Biochemist: The target is a bacterial NIPSNAP domain-containing protein: MVYLQASIKLRPGTLPQFVSLLNQLTPLVGKHGWKLLGSYASAIGRLNTVVDLWELPDPNALQAALSDPEMQKFAPQINEVIEDETLALLMKLPIG

The starting antibody Fv, numbered sequentially along each chain, is: VH: QVQLQESGPGLVKPSETLSLTCTVSGFSVSDYAVHWVRQAPGKGLEWLGVILSDGSTLYNTPFTSRLTISVDTSKNQFSLKLSSVTAADTAVYYCARGGNQPGLHWGQGTLVTVSS VL: EIVLTQSPDFQSVTPKEKVTITCRASQSKGSLYHWYQQKPDQSPKLLIKHAFRLASGIPSRFSGSGSGTDFTLTINSLEAEDAATYYCQQEYENRITFGQGTKLEIK

A model of the two together, with the target as the first chain:
Amino acid sequence: MVYLQASIKLRPGTLPQFVSLLNQLTPLVGKHGWKLLGSYASAIGRLNTVVDLWELPDPNALQAALSDPEMQKFAPQINEVIEDETLALLMKLPIG
Amino acid sequence: QVQLQESGPGLVKPSETLSLTCTVSGFSVSDYAVHWVRQAPGKGLEWLGVILSDGSTLYNTPFTSRLTISVDTSKNQFSLKLSSVTAADTAVYYCARGGNQPGLHWGQGTLVTVSS
Amino acid sequence: EIVLTQSPDFQSVTPKEKVTITCRASQSKGSLYHWYQQKPDQSPKLLIKHAFRLASGIPSRFSGSGSGTDFTLTINSLEAEDAATYYCQQEYENRITFGQGTKLEIK
Repeated sequence: MVYLQASIKLRPGTLPQFVSLLNQLTPLVGKHGWKLLGSYASAIGRLNTVVDLWELPDPNALQAALSDPEMQKFAPQINEVIEDETLALLMKLPIG
Repeated sequence: QVQLQESGPGLVKPSETLSLTCTVSGFSVSDYAVHWVRQAPGKGLEWLGVILSDGSTLYNTPFTSRLTISVDTSKNQFSLKLSSVTAADTAVYYCARGGNQPGLHWGQGTLVTVSS
Repeated sequence: EIVLTQSPDFQSVTPKEKVTITCRASQSKGSLYHWYQQKPDQSPKLLIKHAFRLASGIPSRFSGSGSGTDFTLTINSLEAEDAATYYCQQEYENRITFGQGTKLEIK
């Protein structure tokens, strides 16, 4: 198991559109084994920022979803709502 | 702000070693990979190799016997050495940050001419 | 060894026309694909990441698509500042391959 953190900068005023988009994308990436753990909009700090946390079966699941032709059908919506994103693969720390 | 700047001699004699330095700012050299890419005049981009954040290197196959890429963390600098140069090694040389982010963030490039 | 072949090598186009550039990989290795724009005497600039995602600050007239071995860059209404050479890129296991480039000139 690995974890994916997506740090997302939204275009101004697009948070409702982002929530709708995320709801549509979640089942799509789910076929590649992604499981959404949470989606969090910034309450303090930078405006128009969302952090999504996903559980992935392995690192290859990231590229599998990004290469899926069905994901590319959403390109106009993604490009209209999301200004930029930073993806980080994480490992869970063994804390007791 | 992420910045990379190549530097070195603009002219190198055939059979000698081409030596370049890439000075970086805006990121930690221990957290990212740095690639070297060159472009001969009027030609396309040619990947030379990469030094990863753990210090390991990968070189493009034609260059494995001639190319050395290294890092000096105390100076925030990456280095490229290409031995036994010929006129075919005349090019603009770029360093570029890669790693955890998609795509490359490029330096400005430096022209190196190999001539007698 | 993966080879990326772009088509066309060169195209002279009229402003406001639609331009399509293709990139074909000799193998599919589940690799990351990007597009760069390079203007004369400048460094390459990231244009499209992950085949379809616009880089920050890139105008919406640019778009990308593709999967497997076939990838496409489209400029929907060409502007004069789009005169440049365009490169596709594959990255696999920290190794990079570039296409040979496509030069666009504006009439």

Structural biologist: These structures and binding effects, however plausible, are computed rather than measured.

Biochemist: Is the variant with VH Ser53Gly and VL Phe52Leu predicted to bind more strongly than the start?

Structural biologist: Yes, it appears to, and it becomes the running best. The smaller leucine keeps phenylalanine's contacts with target Met71, Gln72 and Ala75, while VH position 53 has no steady contact either way. Elsewhere, VH Gln101 gains a hold on target Leu87 and VL Leu32 on target Leu66, though a hydrogen bond to target Gln63 and a salt bridge to Asp84 go. Neither substitution can be credited alone.

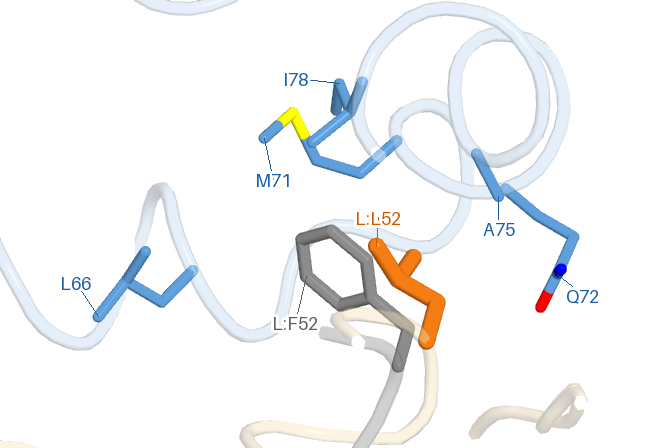
VL Phe52Leu beside target Met71, Gln72 and Ala75, with the old side chain gray, the new one orange and target residues blue. Only one of the repeated predictions is pictured each time, with dashes for its possible hydrogen bonds; the text goes by what most predictions agree on, which may be fewer bonds.

Biochemist: How would you rate VL Lys29Glu with VL Leu52Phe?

Structural biologist: Most likely harmful to predicted binding, so the running best stays. VL position 29 makes no steady contact, and phenylalanine covers the same patch as leucine. The bridge to target Asp84 returns, but packing against target Leu66, Ser67 and Leu87 is lost, which may outweigh it.

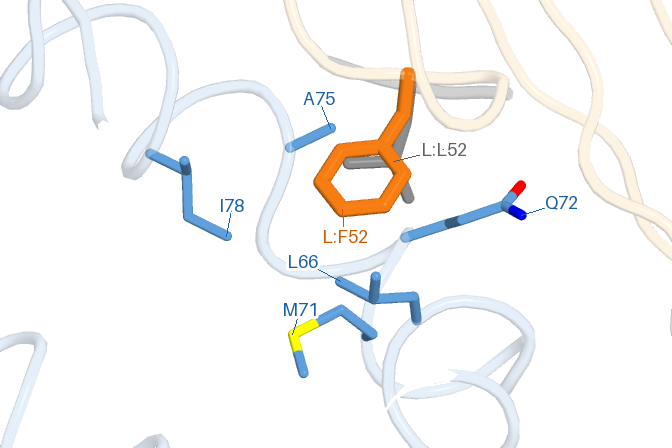
VL Leu52Phe among target Leu66, Met71, Gln72, Ala75 and Ile78.

Biochemist: Tighter or looser after VL Lys29Glu and VL Ala51Val?

Structural biologist: Much looser, by prediction. Neither original residue steadily touches the target, and the variant cannot be placed reliably, so contacts don't explain the drop.

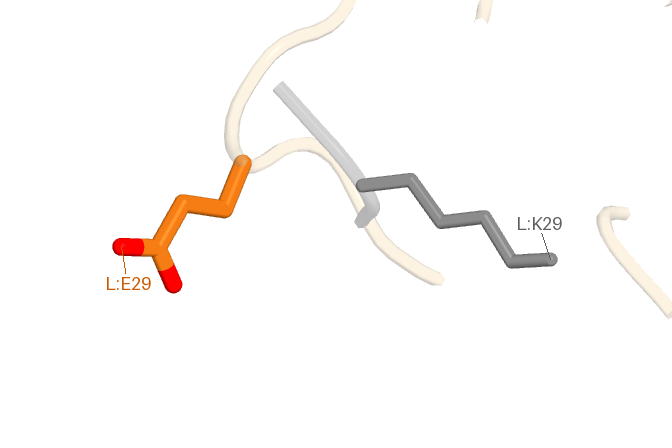
VL Lys29Glu, with no target residue near enough to draw.

Biochemist: Is the VL Lys49His and VL Arg53Leu variant expected to bind more strongly?

Structural biologist: No, it is predicted to be far weaker, with no dependable binding arrangement. In the running best, both original residues form salt bridges with target Glu85, and the arginine also hydrogen-bonds to target Asn79 and the Ile82 backbone. Leucine is nonpolar and histidine mostly neutral, so this acidic site probably loses its partners.

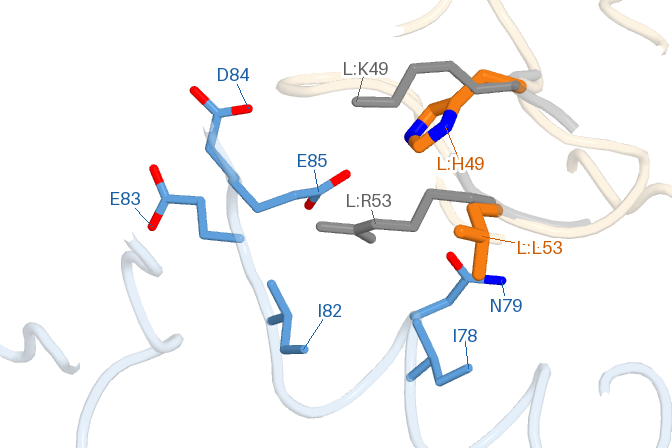
VL Arg53Leu and Lys49His, overlaid on the earlier design's pose, near target Asn79, Ile82, Asp84 and Glu85.

Biochemist: What is your rating of VL Ser31Asn with VL His50Ile?

Structural biologist: Very harmful, the predictions suggest. VL Ser31 only grazes target Gln63 and Ser67, whereas VL His50 rests against target Leu66. Branched isoleucine may fit poorly where a flat ring sits, but the variant's placement is too uncertain to tell.

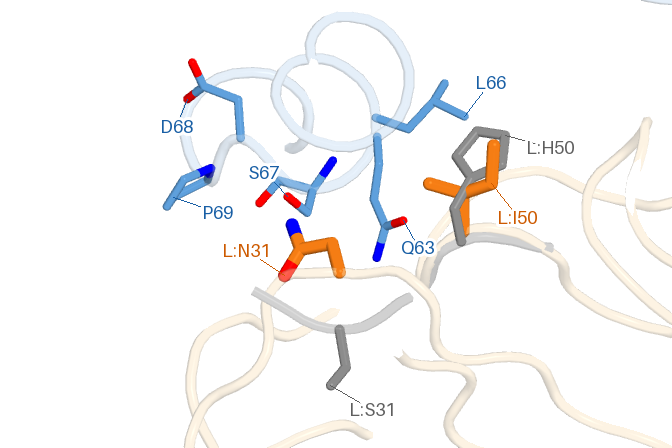
VL Ser31Asn and His50Ile, overlaid on the earlier design's pose, near target Gln63, Leu66 and Ser67.

Biochemist: Tighter or looser with VH Gly98Lys, VL Ala51Val and VL Leu52Phe?

Structural biologist: Tighter, as modelled, and all three enter the running best. VL Phe52 adds target Leu66 to the patch leucine covers, and VL Val51 now brushes the target, while VH Lys98, like the glycine, has no steady contact. VL His50 reaches target Leu87, and VL Lys49 trades its bridge with target Glu85 for one with Asp84 plus a hydrogen bond to the Glu85 backbone. Both VL substitutions also occur in losing variants, so their value seems to depend on context.

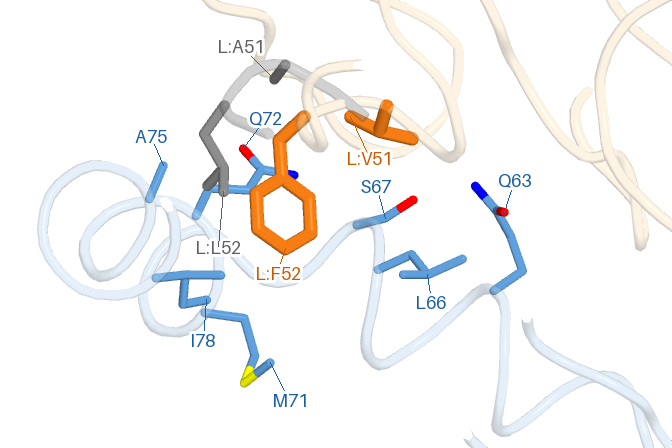
VL Leu52Phe and Ala51Val beside target Gln63, Leu66, Met71, Gln72 and Ala75.

Biochemist: Do VL Tyr33Gln and VL His50Asn strengthen predicted binding?

Structural biologist: No, it appears much weaker. VL position 33 loses its faint contact with target Gln63, and asparagine merely skims target Leu66 and Leu87, where histidine packs. Losing the ring between those leucines is a plausible cause, though the tyrosine may matter too.

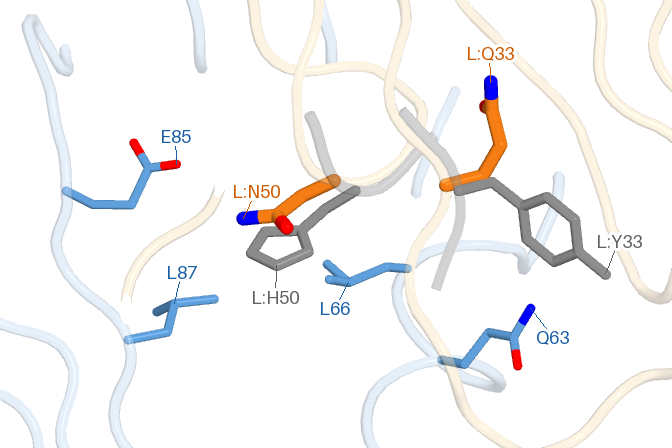
VL His50Asn and Tyr33Gln with target Gln63, Leu66, Glu85 and Leu87.

Biochemist: Rate VL Ser31Leu together with VL His50Val.

Structural biologist: Most likely very harmful to modelled binding. Leucine, like serine, stays at the fringe near target Gln63. Valine keeps target Leu66 but misses Leu87, and VH Gln101 shifts its hydrogen bond from the target's Leu87 backbone to that of Glu85. Valine may be too short to span helix and strand.

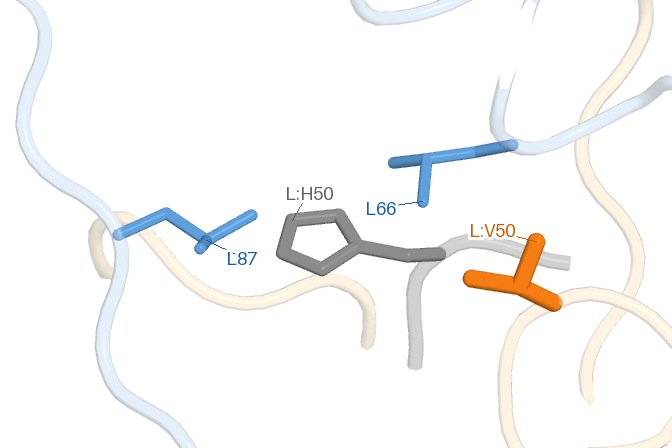
VL His50Val beside target Leu66 and Leu87.

Biochemist: Tighter or looser after VH Gln101Thr, VL Ser31Leu and VL Phe52Trp?

Structural biologist: Looser, by prediction. Tryptophan reaches target Ile78 and hydrogen-bonds to the Leu66 backbone, and leucine settles against target Gln63. But the shorter threonine gives up glutamine's packing on target Thr86 and its bond to the Leu87 backbone. Gains along the helices may not repay that loss on the strand.

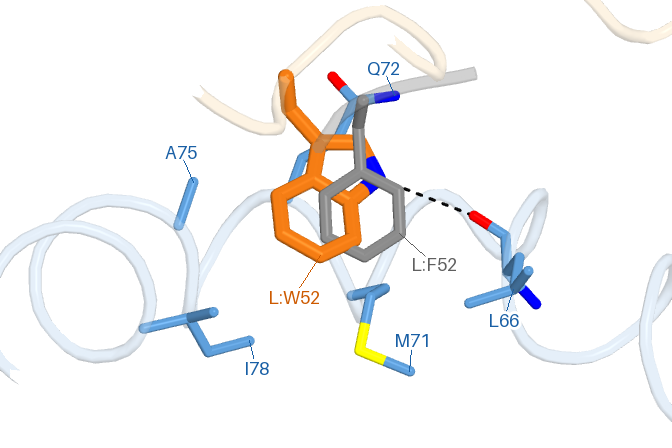
VL Phe52Trp among target Leu66, Met71, Gln72, Ala75 and Ile78.

Biochemist: Is stronger binding predicted for VL Arg53Tyr with VL Ser56Arg?

Structural biologist: No, far weaker binding is expected, and no trustworthy complex emerges. VL Arg53 lies against target Ile78, hydrogen-bonds to Asn79 and pairs with Glu85, and tyrosine cannot supply that charge. A new arginine where serine grazes target Asp84 apparently does not compensate.

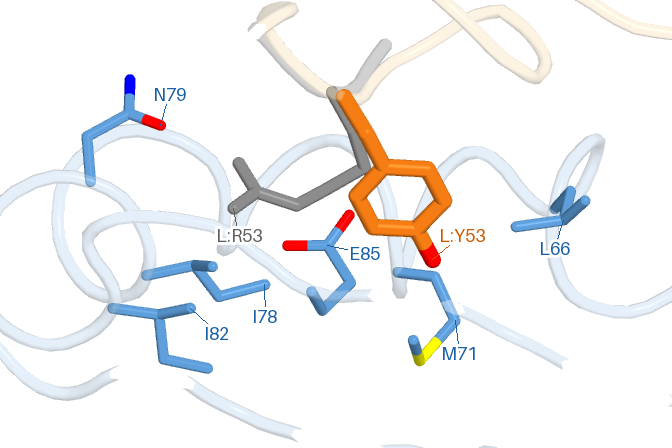
VL Arg53Tyr, overlaid on the earlier design's pose, near target Ile78, Asn79 and Glu85.

Biochemist: How do VL His50Trp and VL Arg53Lys rate?

Structural biologist: Harmful, most likely, going by the predictions. Tryptophan keeps target Leu66 and Leu87 and adds Glu85 and Thr86. Lysine stays positive but loses arginine's interactions, only brushing target Asn79. That suggests arginine's reach and broad hydrogen-bonding head matter beyond its charge.

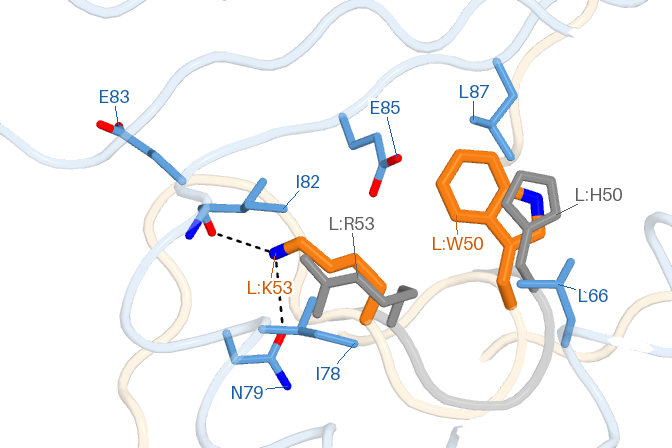
VL Arg53Lys and His50Trp with target Leu66, Ile78, Asn79, Glu85 and Leu87.

Biochemist: Tighter or looser with VL Leu32Ser and VL Arg53Val?

Structural biologist: Far looser, as computed, with no reliable pose to inspect. VL Leu32 touches target Gln63 and Leu66 only lightly, so the likelier cause is valine, which cannot replace arginine's polar bonds to target Asn79 and Glu85.

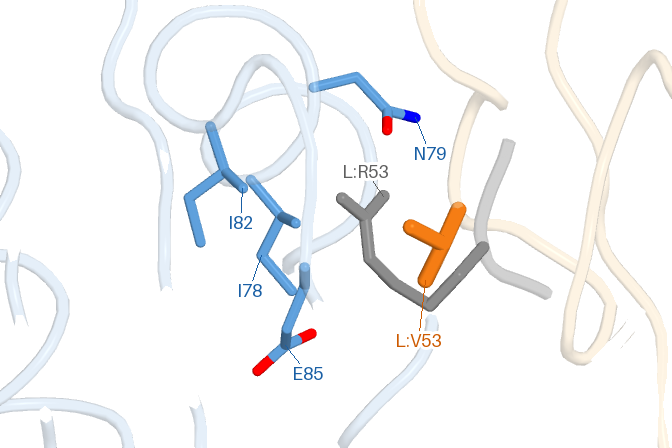
VL Arg53Val near target Ile78, Asn79, Ile82 and Glu85.

Biochemist: Is the VL Lys29Glu and VL Tyr33Phe variant predicted to bind more strongly?

Structural biologist: Yes, it appears to, making it the running best. Glutamate lightly touches target Asn60 and Gln63, where lysine has no steady contact, and phenylalanine keeps the ring but drops tyrosine's marginal contact with Gln63. The VL Ser28 backbone gains a hydrogen bond to target Gln63, while VL Ser67 stops packing against target Ser67. The loop may sit better, but the two substitutions' shares are unclear.

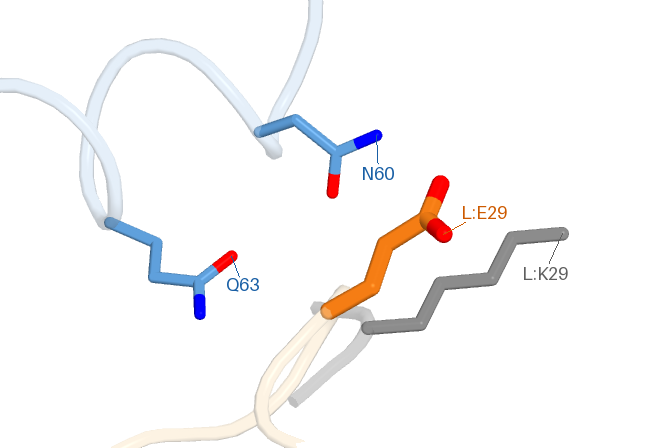
VL Lys29Glu beside target Asn60 and Gln63.

Biochemist: How would you rate VL Glu29Gln with VL Ser56Asp?

Structural biologist: Very harmful to predicted binding, and the variant's position on the target is uncertain. VL Glu29 makes only glancing contacts, but VL Ser56 sits against target Asp84, next to Glu83. An aspartate there could be repelled, though this pair doesn't isolate that effect.

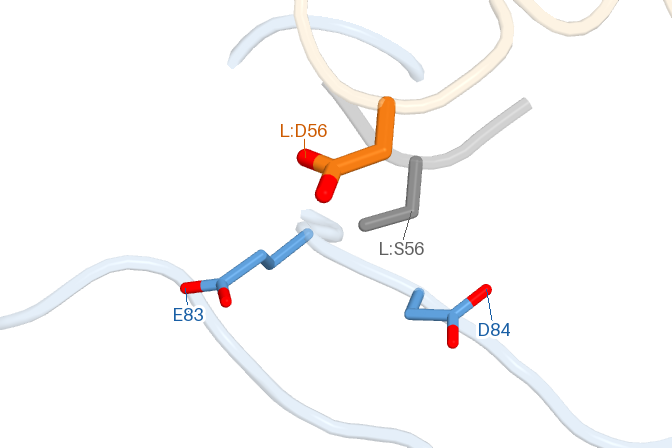
VL Ser56Asp near target Glu83 and Asp84.

Biochemist: Tighter or looser after VH Ser30Thr, VH Gly53Ser and VL Ile96Leu?

Structural biologist: Neither, really: predicted binding is comparable, so the running best stays. None of these positions steadily contacts the target before or after, and glycine at VH position 53 looks dispensable in this combination.

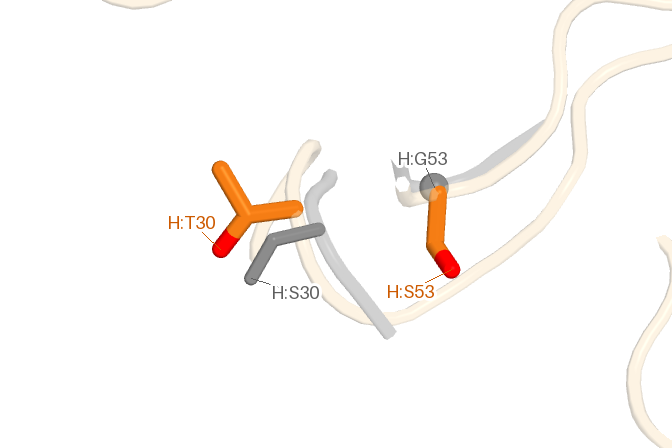
VH Ser30Thr and Gly53Ser, with no target residue near enough to draw.

Biochemist: Are VL His50Val and VL Ser56Asn expected to strengthen binding?

Structural biologist: No, the prediction is much weaker binding. Asparagine keeps serine's contact with target Asp84, but valine loses both target Leu66 and Leu87. VL Lys49 also switches its bridge from target Asp84 to Glu85. The missing ring is again the likely problem.

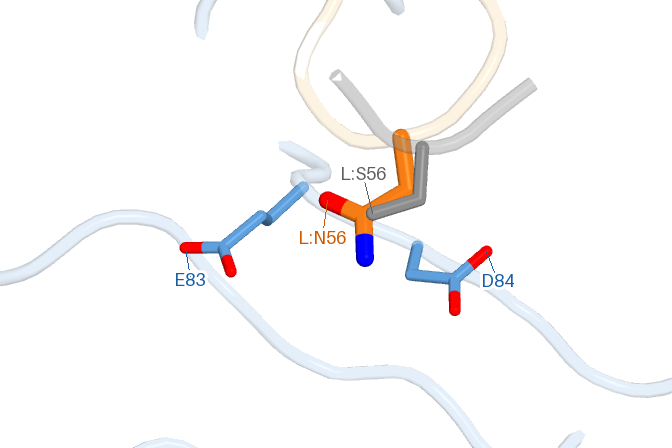
VL Ser56Asn near target Glu83 and Asp84.

Biochemist: Rate VL Ser28Asn with VL Arg53Phe.

Structural biologist: Most likely very harmful, as modelled. VL position 28 still hydrogen-bonds to target Gln63. Phenylalanine lies against target Ile78 and Glu85 but lacks arginine's bond to Asn79 and its salt bridge, so packing alone seems insufficient here.

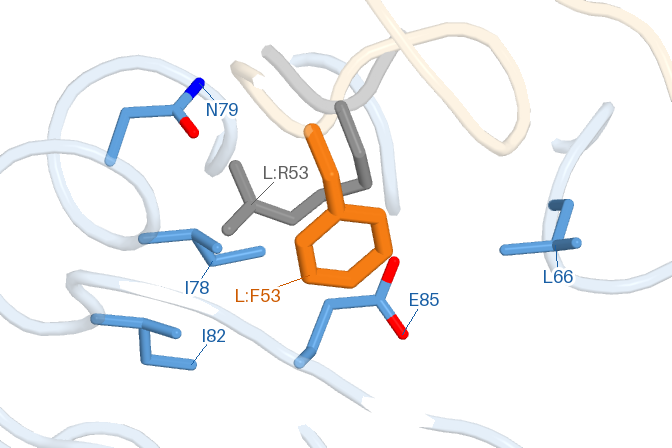
VL Arg53Phe beside target Ile78, Asn79 and Glu85.

Biochemist: Which design comes out best overall?

Structural biologist: The one carrying VH Ser53Gly and Gly98Lys with VL Lys29Glu, Tyr33Phe and Ala51Val, and with VL Phe52 restored. It is predicted to bind far better than the start, through a confidently modelled interface.

Its sequences are: VH: QVQLQESGPGLVKPSETLSLTCTVSGFSVSDYAVHWVRQAPGKGLEWLGVILGDGSTLYNTPFTSRLTISVDTSKNQFSLKLSSVTAADTAVYYCARKGNQPGLHWGQGTLVTVSS VL: EIVLTQSPDFQSVTPKEKVTITCRASQSEGSLFHWYQQKPDQSPKLLIKHVFRLASGIPSRFSGSGSGTDFTLTINSLEAEDAATYYCQQEYENRITFGQGTKLEIK

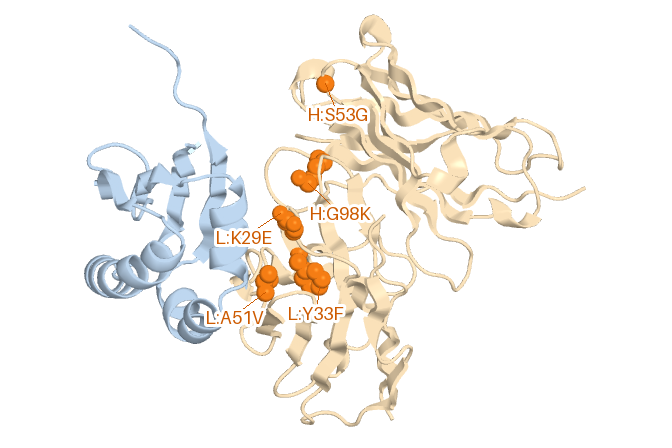
The whole final complex, with the target pale blue, the binder pale orange and side chains that differ from the start as orange spheres.

Biochemist: What does this target want from a binder?

Structural biologist: The predictions favor an interface centered on the second VL binding loop, though substitutions always come in groups, so individual roles are inferred. The clearest preferences are arginine at VL position 53, engaging target Ile78, Asn79 and Glu85, and histidine at VL position 50, spanning target Leu66 and Leu87. Every variant replacing either fares worse, least severely the one retaining a positive charge and a ring.

Around them, the predictions favor VL Lys49 by target Asp84 and Glu85, and a hydrophobic residue at VL position 52, phenylalanine or leucine depending on context, over target Met71, Gln72 and Ala75. VH Gln101 supplies a long polar side chain to the target's Leu87 backbone, and small, neutral VL Ser56 sits against target Asp84. Backbone hydrogen bonds from VL Ser28 and Gly30 to target Gln63, and from VL Gly66 to target Gln72, secure the edge.

They argue against ringless side chains at VL position 50, uncharged ones at VL position 53 and, more tentatively, an acid at VL position 56. Peripheral substitutions are best judged in combination, since the same one can appear in both better and worse variants.